Researcher: The target is the DUF5615 family PIN-like protein from a Flavobacteriales bacterium: MSFLIDHNLSPRLVDHLGDRYPGTVHTRDLGFERSPDMEVWRHAAAQGHHILTKDTDFEQLSMLHGAPPKVVWLRVGNASTQAVITLLDRHQQEIADLLEDEERSLLALSY

The starting nanobody, numbered sequentially along its chain, is: QVQLVESGGGLVQAGGSLRLSCAASRSVSRIYTMGWYRQAPGKQRELVADIFGNGMTYYADSVKGRFTIARDNAKNTAYLQMNSLKPEDTAVYYCNALIRDGGIVELWGQGTQVTVSS

The predicted pose of the binder on its target:
Amino acid sequence: MSFLIDHNLSPRLVDHLGDRYPGTVHTRDLGFERSPDMEVWRHAAAQGHHILTKDTDFEQLSMLHGAPPKVVWLRVGNASTQAVITLLDRHQQEIADLLEDEERSLLALSY
Amino acid sequence: QVQLVESGGGLVQAGGSLRLSCAASRSVSRIYTMGWYRQAPGKQRELVADIFGNGMTYYADSVKGRFTIARDNAKNTAYLQMNSLKPEDTAVYYCNALIRDGGIVELWGQGTQVTVSS
Repeated sequence: MSFLIDHNLSPRLVDHLGDRYPGTVHTRDLGFERSPDMEVWRHAAAQGHHILTKDTDFEQLSMLHGAPPKVVWLRVGNASTQAVITLLDRHQQEIADLLEDEERSLLALSY
Repeated sequence: QVQLVESGGGLVQAGGSLRLSCAASRSVSRIYTMGWYRQAPGKQRELVADIFGNGMTYYADSVKGRFTIARDNAKNTAYLQMNSLKPEDTAVYYCNALIRDGGIVELWGQGTQVTVSS
């Protein structure tokens, strides 16, 4: 299982998440930075990515359509990349629980 | 192996209608989505319409109000009703499905030519 990291988050998260989630990519790596959200959504589902985002648009798509893909929604403001890494590390088990639960589609994380 | 069986397509005049069909060759534990992509000559392939397991739908802006996707869950079949066809709709239409078959598996149909003449 891997992540697709939305354009509003640093591409440097690929390195951090890639160790635990091999195949993690950023929307920049795919040329999707300007693509409609549904095309990004569909691509993530097809490639077995789960979406990491700060954007409410993907939370809304998750509520309407369910998984796949699963969505990890970061309710953080203009957080540094290091703050995001710390948040993700703190919630490793919650993320793992989301990914293993076939009935869950969305996890919201905040400080 | 699960396969997608496509039917429909062909040549119609502008303003006409066509109905595409796409069926999974056998039942699977879950179908997450079924839908159509299209690719016109010299263009990138684009998602046209999708229907999700919960019945929700997606349409590209270029086809909203003209195309309707529906699914017959008992037959594992999706249908794309294409009304008010325009020459710009001319493309090869590919059925696509995401299913659960040991994991998430993406399936593609062979493609169906749709040609809309003036």

Modeller: Every structure and binding effect here is inferred by computation rather than observed.

Researcher: How would you categorise the binder mutations D50->Y and R100->Y together: affinity-enhancing, reducing or neutral?

Modeller: Affinity-reducing, by prediction. Binder D50, in CDR2, lies against target R42 and forms a salt bridge with it, while R100, in CDR3, pairs with target E102. Tyrosine can replace neither charge, and the variant has no reliable placement on the target. Either loss could be responsible.

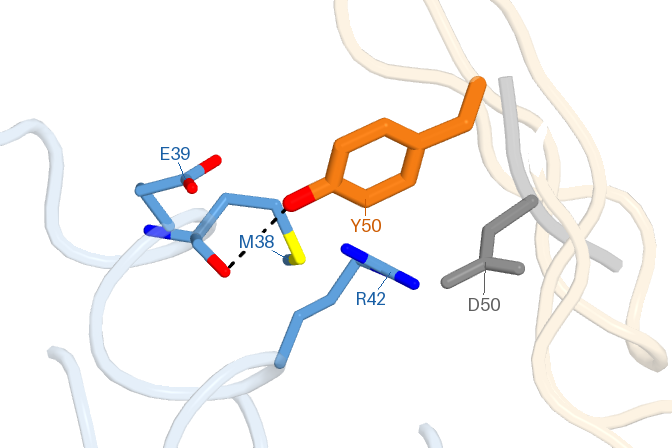
D50->Y near target M38, E39 and R42, with the old side chain gray, the new one orange and target residues blue. Throughout, dashed lines are the polar contacts of just the one model drawn; the text follows the consensus of the predictions, so the two can differ.

Researcher: Weaker or stronger: the starting binder with R30->K and D50->Y?

Modeller: Predicted weaker, with an uncertain pose. Binder R30, in CDR1, has no lasting target contact, and lysine keeps its charge. Suspicion therefore falls on the lost salt bridge to target R42, although D50->Y is not isolated.

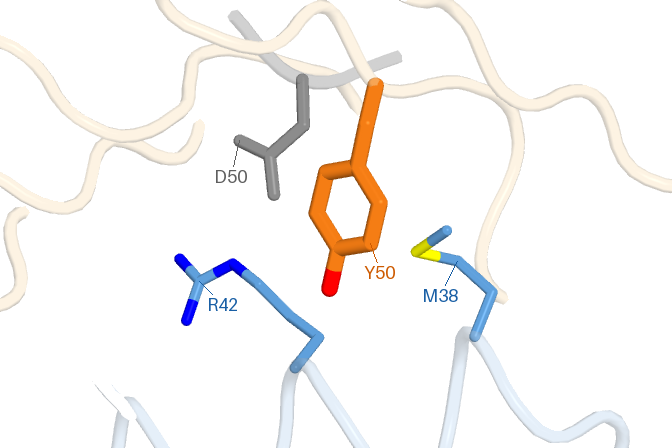
D50->Y beside target M38 and R42.

Researcher: Would Y32->I strengthen the binder's grip?

Modeller: No, it weakens the modelled grip. Binder Y32, in CDR1, rests on target P68, and with isoleucine no convincing pose emerges. Aromatic faces stack well against proline rings, which a branched aliphatic side chain probably cannot imitate.

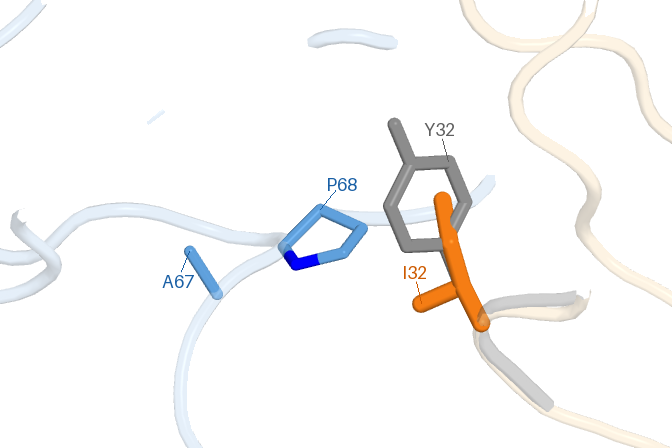
Y32->I laid onto the earlier design's pose, with target A67 and P68.

Researcher: Which category fits D101->E: enhancing, reducing or neutral?

Modeller: It reduces predicted affinity, so the starting design remains the current lead. Binder D101, in CDR3, has no steady partner on the target, and glutamate only adds a methylene. The contacts don't explain why the pose becomes doubtful.

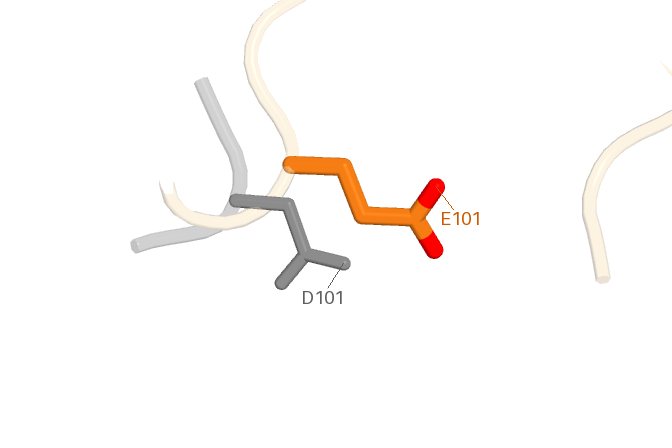
D101->E, with no target residue close enough to draw.

Researcher: Is the binder weaker or stronger with T33->A?

Modeller: Stronger, as computed, and this becomes the current lead. Binder T33, in CDR1, hydrogen-bonds to target R42, whereas alanine only grazes it. Meanwhile, binder framework residue L47 gains packing against target M38 and E39, plus a backbone hydrogen bond to E39, and binder R100 loses its salt bridge to target E102. The smaller side chain may let the binder settle into a fit worth more than the polar contacts it gives up.

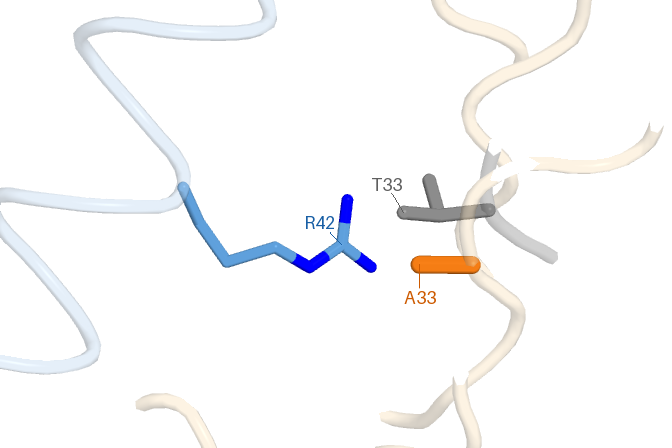
T33->A beside target R42.

Researcher: Would A33->S with V105->Q tighten that new lead's hold?

Modeller: No, the predicted hold is far weaker, with no dependable pose. Serine puts a hydroxyl back where binder A33 brushes target R42, while binder V105, in CDR3, has no regular contact. Since alanine also beats threonine, a hydroxyl may be unwelcome here, but the paired mutation leaves that open.

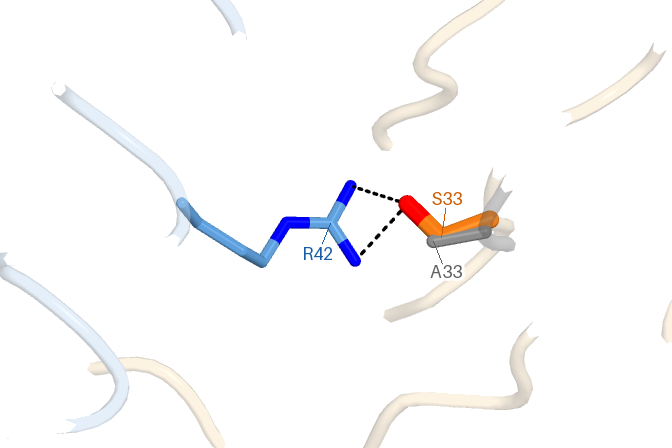
A33->S beside target R42.

Researcher: How do M56->L and E106->Q together classify for affinity?

Modeller: Neutral in the predictions, so neither is kept. In CDR2, binder M56 packs against target H65, and leucine touches both L64 and H65. Binder residue 106, in CDR3, leans on target A46 as either glutamate or glutamine, so that contact seems not to need a charge.

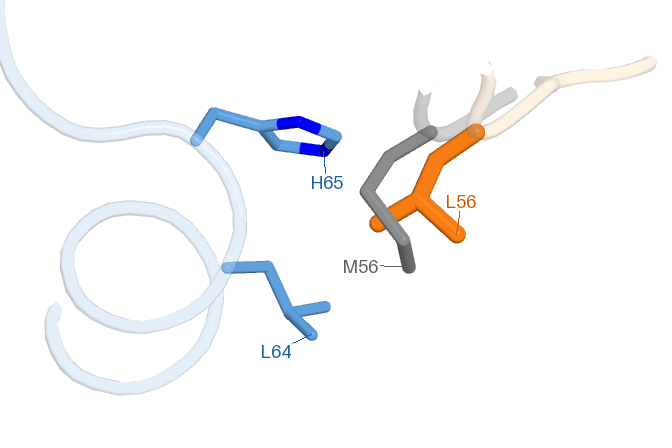
M56->L with target L64 and H65.

Researcher: Weaker or stronger with V105->Q and E106->Q?

Modeller: Weaker, by prediction. Binder position 105 has no steady contact before or after, and 106 stays against target A46, so the contacts leave the decline unexplained.

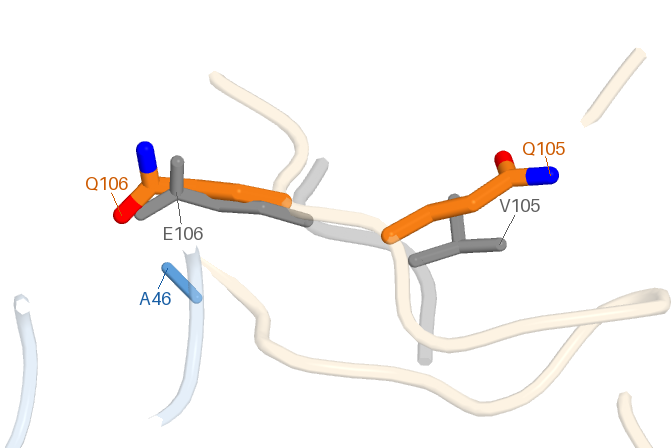
V105->Q and E106->Q with target A46.

Researcher: Would M34->V with D101->R improve the grip?

Modeller: No, computed binding stays roughly where it is, and the current lead stands. Binder residue 34, in CDR1, only skims target R42 either way. Binder position 101 reverses its charge without finding a partner.

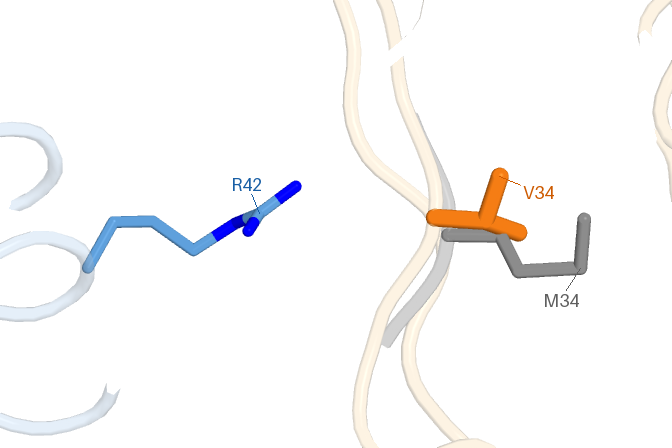
M34->V near target R42.

Researcher: Categorise R30->N with D101->R: enhancing, reducing or neutral?

Modeller: Greatly affinity-enhancing, as modelled, and both join the current lead. Neither position holds a target contact before or after, but binder Y32 trades its packing on target P68 for hydrogen bonds to target W41 and the P68 backbone, along with packing on A45. Binder N54 loses its hydrogen bond to the backbone of target L64. The benefit looks indirect, perhaps through loop shape, and neither mutation can take the credit alone.

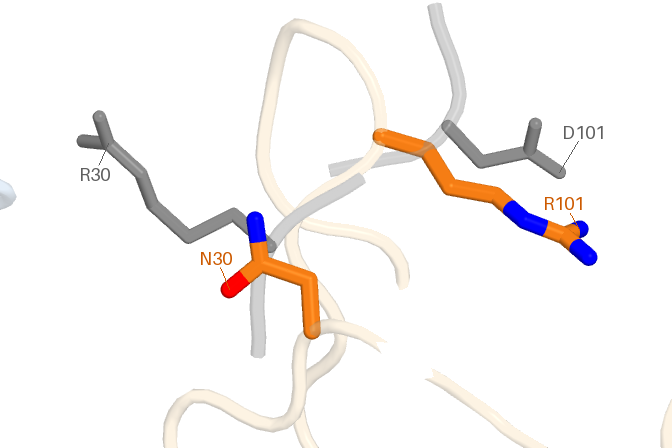
R30->N and D101->R, with no target residue near enough to show.

Researcher: Does that lead come out weaker or stronger with M56->I and V105->Q?

Modeller: Neither, in the predictions, so both are dropped. Binder M56 by now touches target L64 and H65, and isoleucine does the same, while binder position 105 remains unengaged. Binder N54 regains its bond to the target L64 backbone, without evident overall gain.

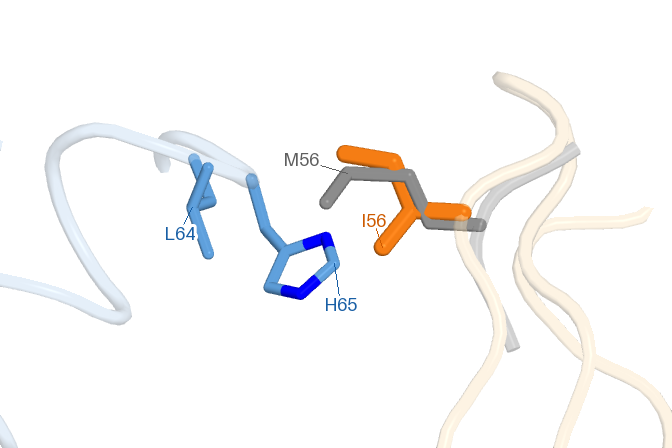
M56->I with target L64 and H65.

Researcher: Would F52->T and L98->I strengthen binding?

Modeller: No, they are expected to weaken it greatly, and the pose becomes unreliable. Binder F52, in CDR2, lies against target M38 and H65, and L98, in CDR3, against target R42 and A46. Threonine removes a broad aromatic surface, and isoleucine moves the branch closer to the backbone. Either could spoil the fit.

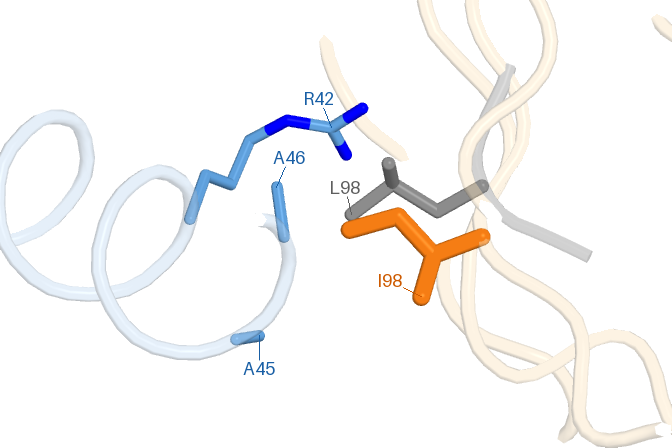
L98->I with target R42, A45 and A46.

Researcher: Where does Y32->R fall: enhancing, reducing or neutral?

Modeller: Sharply affinity-reducing, by computation, with no trustworthy placement. Binder Y32 hydrogen-bonds to target W41 and the P68 backbone while resting on A45. Arginine can donate hydrogen bonds too, but its flexible, charged chain probably cannot stand in for a rigid ring tipped with a hydroxyl.

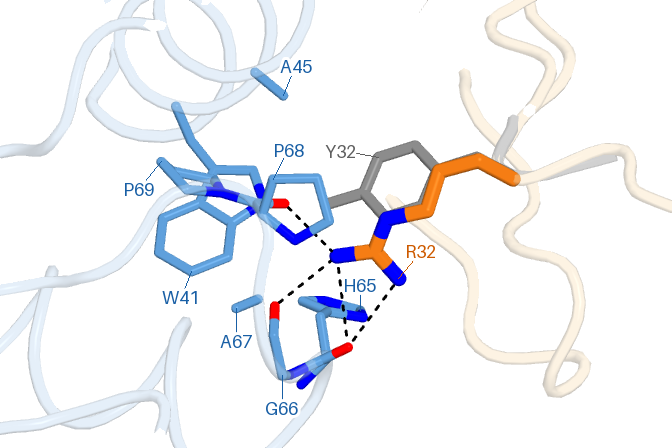
Y32->R among target residues including W41, A45 and P68.

Researcher: Weaker or stronger: the binder with Y32->W and L98->V?

Modeller: Predicted far weaker, again without a settled pose. Tryptophan is aromatic, but it is bulkier and lacks tyrosine's hydroxyl for bonding near target W41 and P68. Valine shortens the side chain that reaches target R42 and A46. Their effects cannot be separated.

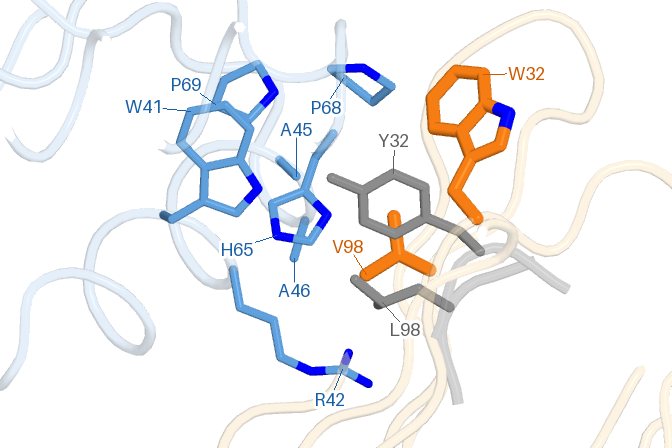
Y32->W and L98->V among target residues including W41, R42, A45, A46 and P68.

Researcher: Would D50->W with L98->I give a firmer grip?

Modeller: No, the modelled grip is much weaker and the pose unresolved. Binder D50 and L98 both press on target R42, so this removes a salt bridge and reshapes the neighbouring packing. Every round replacing either residue fares worse, which suggests both matter, though neither is ever changed alone.

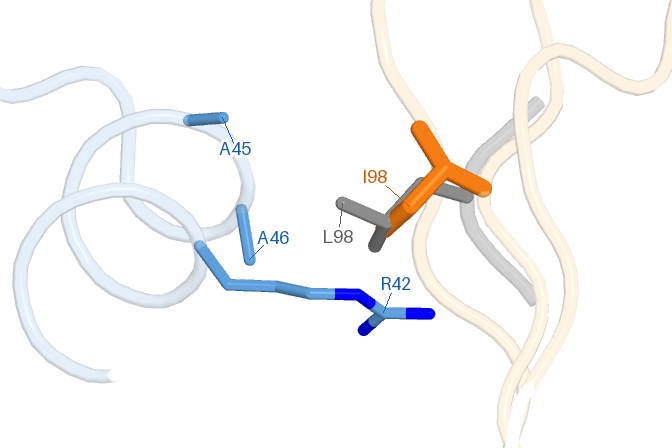
L98->I laid onto the earlier design's pose, with target R42, A45 and A46.

Researcher: And the affinity category for M34->V with M56->L?

Modeller: Enhancing, as predicted, and both are kept. Binder V34 still only grazes target R42, and L56 covers target L64 and H65 as methionine does. Elsewhere, binder Y32 recovers its packing on target P68, and binder N54 its bond to the target L64 backbone. Each mutation appears in an earlier neutral pair, so the gain may depend on their combination or on the changed lead.

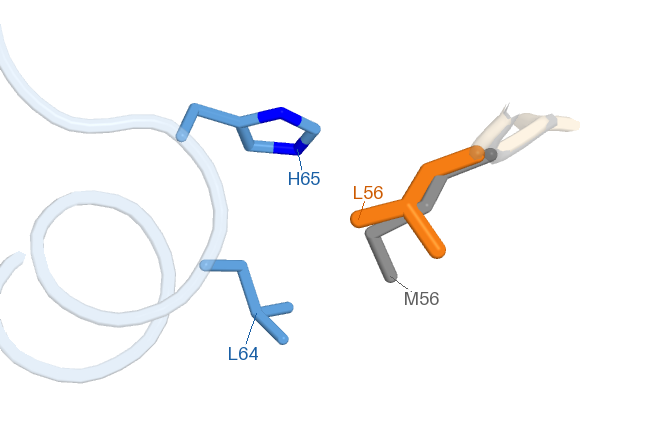
M56->L beside target L64 and H65.

Researcher: Which design is best overall?

Modeller: This one, carrying R30->N, T33->A, M34->V, M56->L and D101->R. It is predicted to bind far better than the start, with a confidently modelled interface: QVQLVESGGGLVQAGGSLRLSCAASRSVSNIYAVGWYRQAPGKQRELVADIFGNGLTYYADSVKGRFTIARDNAKNTAYLQMNSLKPEDTAVYYCNALIRRGGIVELWGQGTQVTVSS

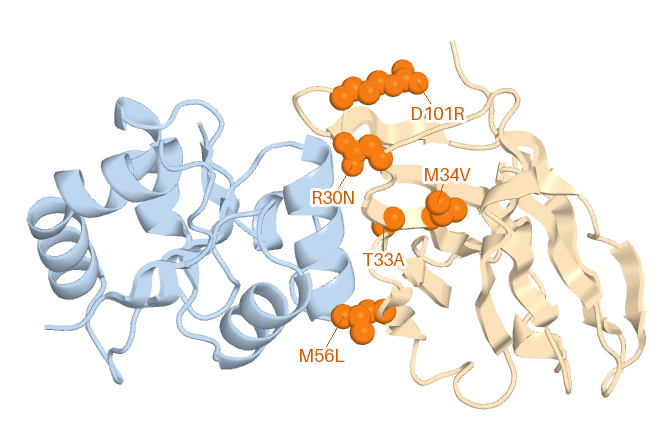
The whole final complex, with the target pale blue, the binder pale orange and side chains that differ from the start as orange spheres.

Researcher: What does this target want from a binder?

Modeller: The predictions favor surrounding R42, on a target helix, with an acidic side chain at binder position 50, hydrogen bonds from binder N96, and packing from binder Y37, L47 and L98. They favor tyrosine at binder 32, for hydrogen bonding and packing among target W41, A45 and P68, and a small alanine at 33.

Aromatic binder residues F52 and Y58 cover target M38, while a hydrophobic side chain at binder 56 meets target L64 and H65, with methionine, isoleucine and leucine all accommodated. Binder N54 bonds to that loop's backbone, and binder I104 and E106 add packing around target A45, A46 and P68.

The predictions argue against replacing binder Y32 and, less certainly because those mutations come in pairs, against aromatics at 50, shrinking F52 or beta-branching at 98. Binder loop positions with little or no target contact still deserve attention, since the largest predicted gain comes from changing them.